Client: What surface of the target does this nanobody cover?

Consultant: It covers a helical face and the adjoining loops of a DUF1832 domain-containing protein from Bacillaceae. All structures and binding effects here are predicted from modelled interfaces, not measured.

Client: Here is the target: MGNKKLSLSGTGKEILDQLCDQIDIDRPLGINLAIAKGISKANGPISNDFKDNKPKWTIPENVIKGNQFLLYKHLIIQELSKPLDDDTIQEYLLVFIESGLRIIKAEIDDLTSMEDYQLTILN

And the starting nanobody: QVQLQESGGGLVQAGGSLRLSCAASGQTDSLYVMGWFRQAPGKEREFVALIHIDIGITYYADSVQGRFTISRDNAETTVYLQMNSLKPEDTAVYYCAAARSPLGYDEEDYDYWGQGTQVTVSS

A model of the two together, with the target as the first chain:
């Protein structure tokens, strides 16, 4: 396990809280969903502003448990096709959280109901 | 030990286009993010765009969203900034920057900087 703190952007935090409220899940589940979405939909542009003046939010260490970390580590190494240490893996987790949240937000913005979104996010 | 060399700057009329290039040389395998910043006279340097080299995720400042596109050469560590629909307020020195960390969200995350290339947009 790396030693990096994962500081989510203010915009990312707003998206996370919006997601959690809209589909009635807690933040740990929202973060893990964002990681999975980011890893599975990696590649291609995300046309969004991530640099803002809003306060960052530190993701609590227990959100990504040890067996989940190992899973994500292997998925990230597979995606990048190069060896990475645990600190770099943790940094990539933040990258995928930020991208995954924005991918989810874009999908929500295109939908007309919560039922449509629940079916989309499971794919 | 990475050197960054910008090119493609110049004088262009408003509404025109320019393509900036940034070639990285040296230990480029250590780079995870490359990006562009700009500094207009009398102003603070500001973020323009970034690209995650290995996964292709991109982010843009609000002021350039939809007009600028950052991309990379698949075969080499070279990034491009395609600037369309240029406005006089885009006039600045444009700096290429590169990071040894996947976290390229803040200016402080960038370890290597080019010397800058002037872009001047006349009305």
């Amino acid at each position: 396990m790396g030693n990096k703190k994962l500081s989510l952007s203010g915009t990312g935090k707003e998206i996370l809280d919006q997601l959690c409220d809209q589909i009635d899940i807690d933040r740990p589940l929202g973060i893990n969903l964002a990681i999975a979405k980011g890893i599975s939909k990696a590649n291609g542009p995300i046309s969004n502003d991530f640099k803002d003046n809003k306060p960052k939010w530190t993701i609590p260490e227990n959100v990504i448990k040890g067996n989940q970390f190992l899973l994500y580590k292997h998925l990230i190494i597979q995606e990048l096709s190069k060896p990475l240490d645990d600190d770099t893996i943790q940094e990539y987790l933040l990258v995928f959280i930020e991208s995954g949240l924005r991918i989810i937000k874009a999908e929500i913005d295109d939908l007309t109901s919560m039922e449509d979104y629940q079916l989309t996010i499971l794919n | 030990q990475v050197q960054l060399q910008e090119s493609g700057g110049g004088l262009v009329q408003a509404g025109g286009s320019l393509r900036l290039s940034c070639a990285a040389s040296g230990q480029t395998d250590s780079l995870y993010v490359m990006g562009w910043f700009r500094q207009a006279p009398g102003k603070e340097r500001e973020f323009v765009a970034l690209i995650h080299i290995d996964i292709g995720i991109t982010y843009y400042a609000d002021s350039v969203q939809g007009r600028f596109t950052i991309s990379r050469d698949n075969a080499e560590t070279t990034v491009y900034l395609q600037m369309n629909s240029l406005k006089p307020e885009d006039t600045a020195v444009y700096y290429c920057a590169a990071a040894r960390s996947p976290l390229g969200y803040d200016e402080e995350d960038y370890d290597y900087w080019g010397q800058g290339t002037q872009v001047t947009v006349s009305s």

Numbering is sequential along each chain, with no antibody scheme. Calling the best design so far the template, is D54G/D106E likely to strengthen its binding?

Consultant: Yes, likely, and this mutant becomes the template. In CDR2, D54 lies against target L80 and forms a salt bridge with target K82, whereas glycine only grazes E79 and L80. In CDR3, E106 keeps the salt bridge to target K56. These contacts don't explain the gain, and neither mutation can be credited alone.

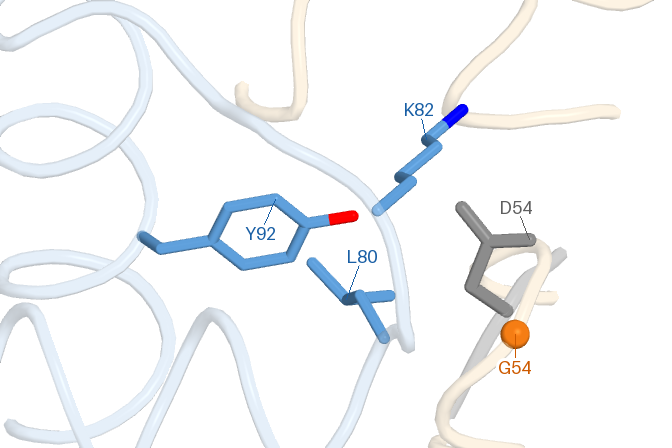
D54G beside target L80, K82 and Y92, with the old side chain gray, the new one orange and target residues blue. Only one of the repeated predictions is pictured each time, with dashes for its possible hydrogen bonds; the discussion ignores those that don't recur across predictions.

Client: Assume Y32H/T58M is introduced. Is binding predicted to drop?

Consultant: No, it's predicted to rise, and both mutations carry forward. In CDR1, Y32 rests against target K82, L84, T88 and Y92; the smaller histidine concentrates on Y92, adding a hydrogen bond. In CDR2, T58 only brushes target P45 and I46, while M58 packs against G44 and P45 and forms backbone hydrogen bonds with G44 and I46. Either change could be responsible.

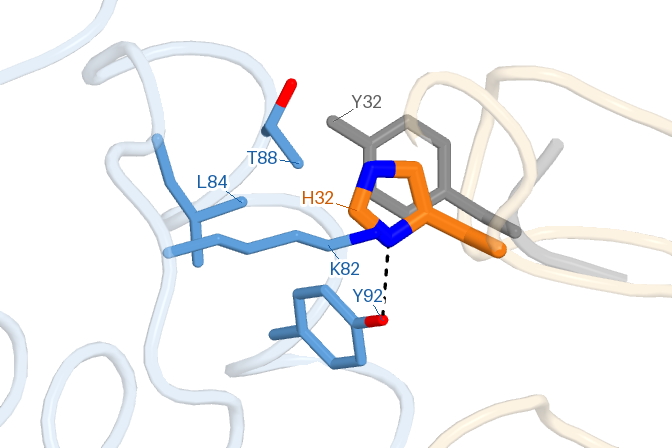
Y32H with target K82, L84, T88 and Y92.

Client: Does binding survive H32W intact?

Consultant: No, it's predicted to weaken sharply, so H32 stays. Tryptophan reaches target K82, L84, T88 and Y92, as tyrosine does, but loses the hydrogen bond to Y92. A well-placed polar ring seems worth more here than broad contact.

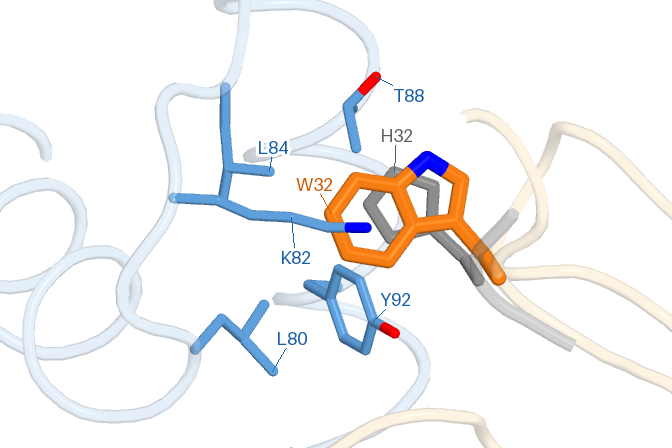
H32W with target L80, K82, L84, T88 and Y92.

Client: Say what L103K does to the interaction.

Consultant: Nothing notable; the modelled interaction holds, and the template keeps leucine. In CDR3, L103 touches target E91 and L94, while lysine touches only E91. A positive charge near that glutamate may offset the lost hydrophobic contact, though no salt bridge appears.

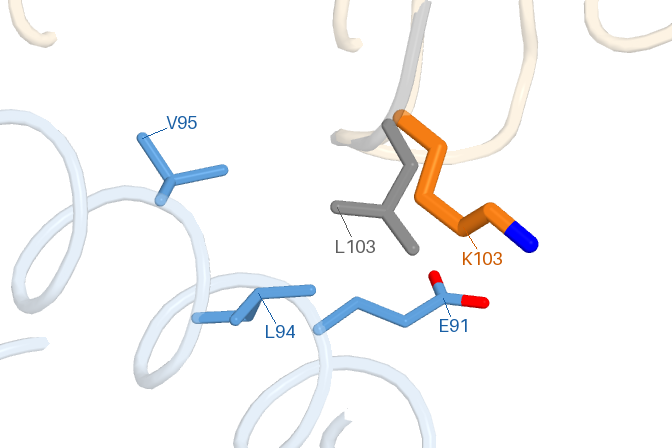
L103K with target E91, L94 and V95.

Client: Might you tell me whether I57D makes this a weaker binder?

Consultant: Yes, a weaker binder by prediction, so I57 stays. This CDR2 isoleucine nestles against target A42, I46 and F96. Aspartate trades those contacts for a hydrogen bond to the target's N43 backbone. Binder G56 also loses its backbone bond to target G44, and binder Y59 its contact with target S47. A charge probably suits this hydrophobic patch poorly.

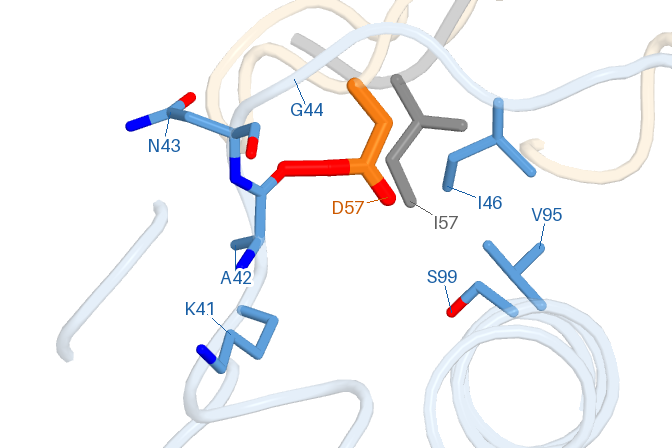
I57D with target A42, N43, G44 and I46.

Client: Does L103W/Y105K undermine what the template already does well?

Consultant: Yes, it severely undermines predicted binding, and neither mutation is kept. W103 adds target V95 to leucine's contacts with E91 and L94. K105 touches target F50, as the tyrosine does, but sits near the like charge of target K56. Bulk, repulsion or both could be at fault.

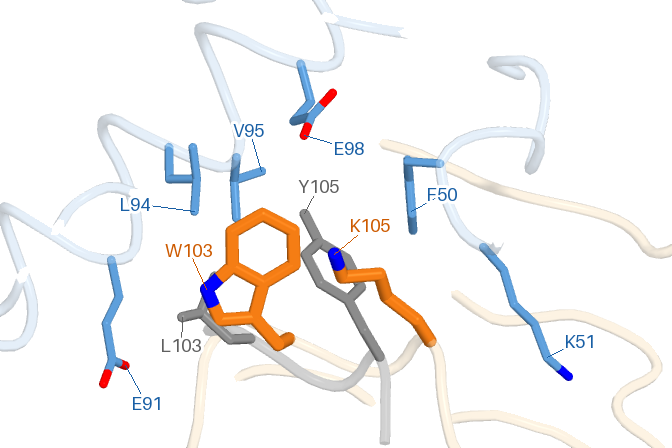
L103W/Y105K with target F50, E91, L94 and V95.

Client: Is H32F likely to strengthen binding?

Consultant: No, it probably weakens it, and the template stands. Phenylalanine spreads over target K82, L84, T88 and Y92 but cannot make histidine's hydrogen bond. Elsewhere, target S47 gains a hydrogen bond from binder D62 and loses contact with binder Y59. As with tryptophan, this suggests that histidine's small size or its bond to Y92 matters.

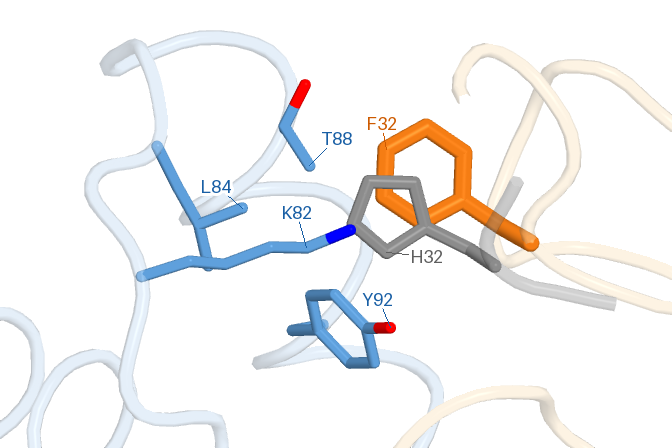
H32F with target K82, L84, T88 and Y92.

Client: Suppose P102L is introduced. Is binding predicted to drop?

Consultant: Yes, predicted to drop steeply, so proline stays. In CDR3, P102 sits against target T88, E91 and Y92, and leucine loses T88. Binder H32 also stops packing against target Y92, and binder G56 and M58 lose their backbone bonds to target G44. Proline's compact, rigid ring may help seat the whole nanobody.

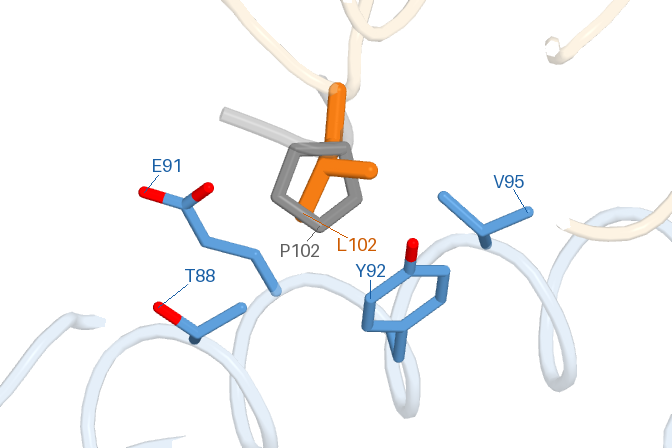
P102L with target T88, E91, Y92 and V95.

Client: Does binding come through G54A/Y105H intact?

Consultant: Yes, intact in the prediction, with no gain to change the template. Alanine settles against target L80, which glycine only skims, and histidine keeps tyrosine's contact with target F50. However, binder I55 loses target L80 and binder L103 loses target L94, so gains and losses may cancel.

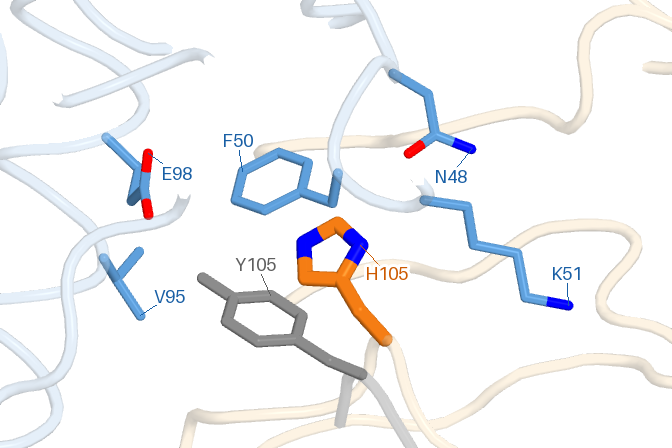
Y105H with target N48, F50, K51, V95 and E98.

Client: Tell me what I57F does to the interaction.

Consultant: It loosens the predicted interaction, so isoleucine stays. Phenylalanine keeps target A42, I46 and F96 and adds K41, N43, V95 and S99, while binder Y59 loses target S47. Touching more is not necessarily fitting better. Taken with aspartate, this suggests a site suited to a moderately sized hydrophobic residue.

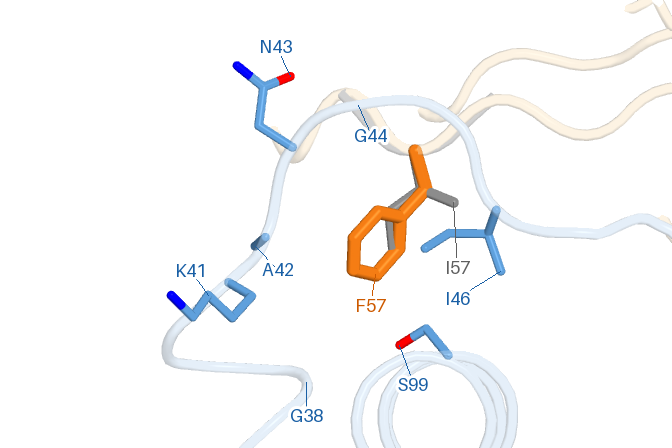
I57F with target K41, A42, N43, I46 and S99.

Client: I wonder whether P102G makes this a weaker binder.

Consultant: Yes, it's predicted to be far weaker, and it is dropped. Proline rests on target T88, E91 and Y92, but the glycine mutant cannot be placed reliably on the target, so its contacts are unknown. Both glycine and leucine free the backbone, which supports the idea that proline holds CDR3 in shape.

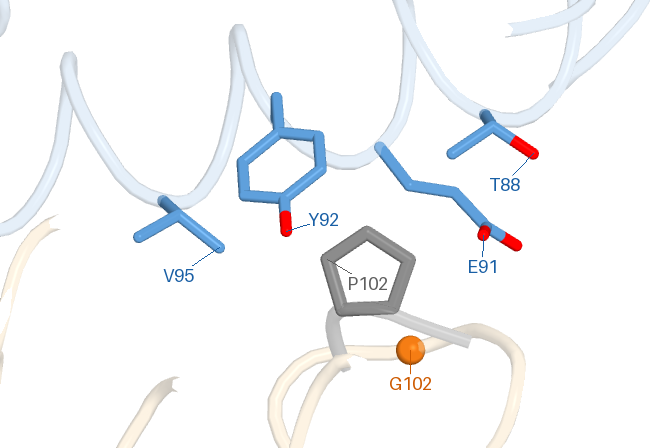
P102G laid onto the template's pose, with target T88, E91, Y92 and V95.

Client: Does Y105S undermine the template's hold on the target?

Consultant: No, it's expected to keep pace, though the template retains tyrosine. Serine still touches target F50 despite being much smaller, so the aromatic ring appears dispensable in this template.

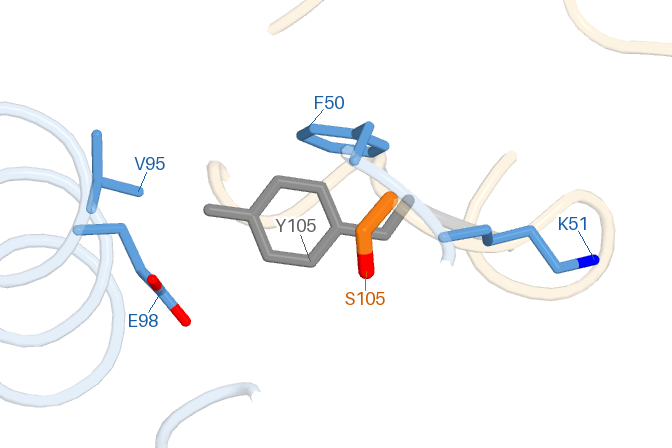
Y105S with target F50, K51, V95 and E98.

Client: Is G104A likely to strengthen binding?

Consultant: Yes, that is the prediction, and A104 joins the template. Neither residue makes steady contact with the target, so contacts don't explain it. Alanine allows fewer backbone conformations than glycine and might steady CDR3.

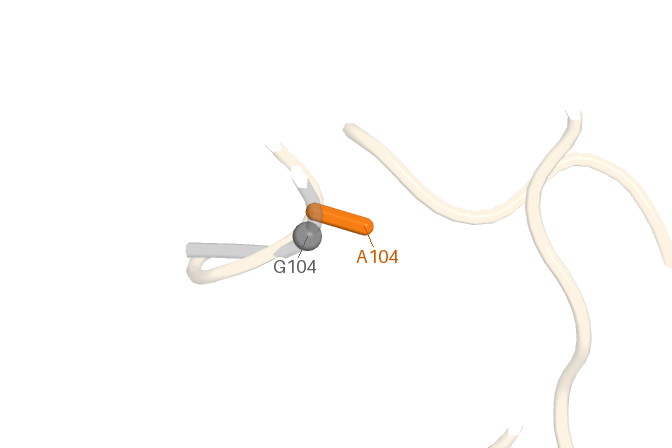
G104A, with no target residue close enough to be drawn.

Client: Assume E106D is introduced. Is binding predicted to drop?

Consultant: No, it's predicted to stay level, and E106 remains. Glutamate lies against target K51, while the shorter aspartate forms a salt bridge with it. Surface salt bridges compete with water and often add little, which may be why either acid serves.

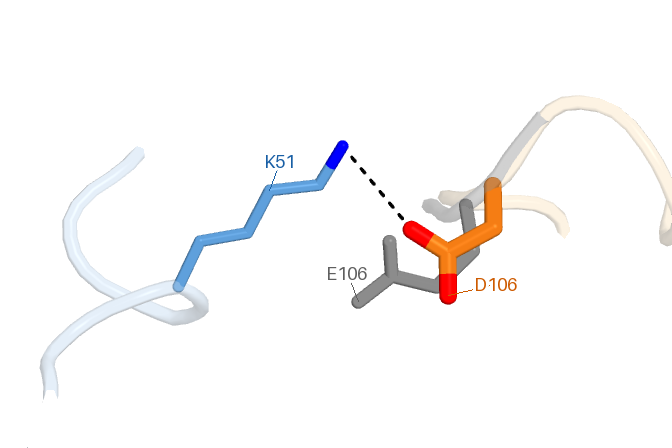
E106D with target K51.

Client: Does binding survive L103K intact with A104 now in place?

Consultant: Yes, and it's predicted to improve, so K103 joins the template. This time lysine keeps both of leucine's partners, target E91 and L94. Binder framework residue Y60 gains backbone hydrogen bonds with target I46 and N48. Meanwhile binder I57 exchanges target A42 and I46 for S99, and binder G56 loses its backbone bond to target G44. Since the same mutation is neutral beside G104, alanine may let lysine support a different seating.

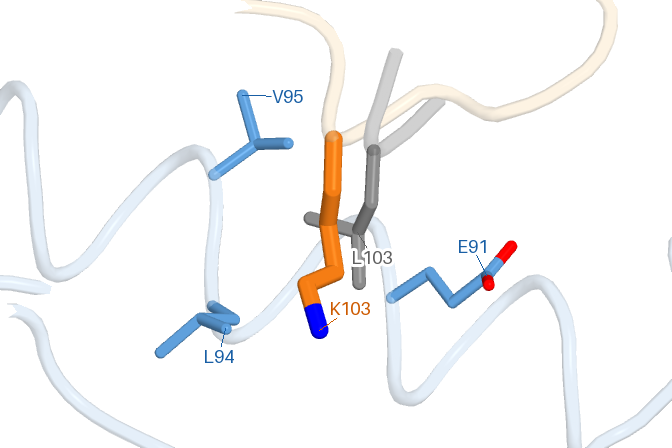
L103K on the A104 template, with target E91, L94 and V95.

Client: Say what Y105V does to the interaction.

Consultant: It loosens the modelled interaction, so tyrosine stays. Valine still touches target F50 but loses Y105's backbone hydrogen bond to target N48, which also loses contact with binder F47. Binder I57 shifts from target F96 and S99 back to A42 and I46, and binder G56 regains target G44. Valine's branching may disturb the new seating; serine's neutral result comes from an earlier template, so the two aren't directly comparable.

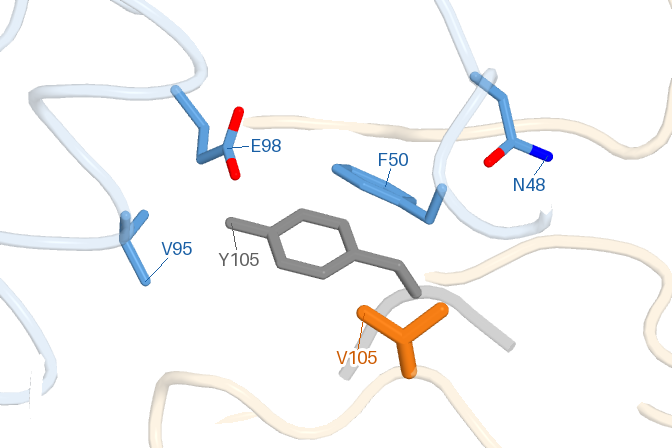
Y105V with target N48, F50, V95 and E98.

Client: Which design is best overall?

Consultant: The one carrying Y32H/D54G/T58M/L103K/G104A/D106E. It is predicted to bind far better than the start, with a confidently modelled interface.

Its sequence is: QVQLQESGGGLVQAGGSLRLSCAASGQTDSLHVMGWFRQAPGKEREFVALIHIGIGIMYYADSVQGRFTISRDNAETTVYLQMNSLKPEDTAVYYCAAARSPKAYEEEDYDYWGQGTQVTVSS

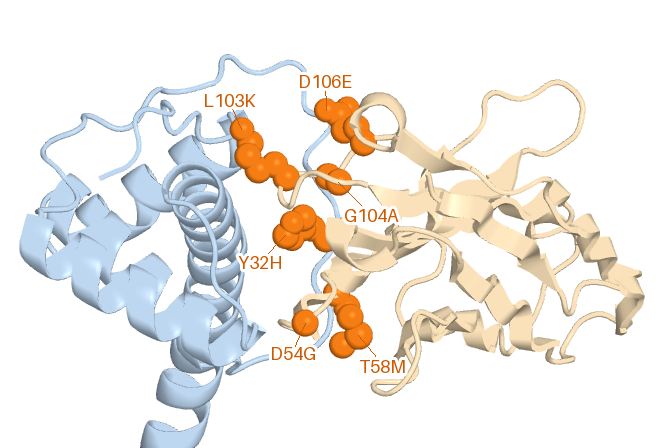
The final complex, with the target pale blue, the binder pale orange and side chains that differ from the start as orange spheres.

Client: What does this target want from a binder?

Consultant: On the helical face, the predictions favor binder H32 hydrogen-bonding to target Y92, a rigid P102 against target E91 and Y92, and a medium-sized hydrophobic I57 near target F96. They also favor alanine at binder position 104 and, alongside it, K103 against target E91 and L94.

Along the target's loop, the favored design pairs the backbones of binder M58 and Y60 with target I46, and Y60 also with N48, while binder Y59 and Y105 cover target F50. Either acid serves at binder position 106, and position 54 can be small, with no salt bridge.

The predictions disfavor larger aromatics at binder position 32, aspartate or phenylalanine at 57, leucine or glycine at 102, the L103W/Y105K pair, and valine at 105 in the final template. Overall, they reward close fit and apparently steady loops over added bulk.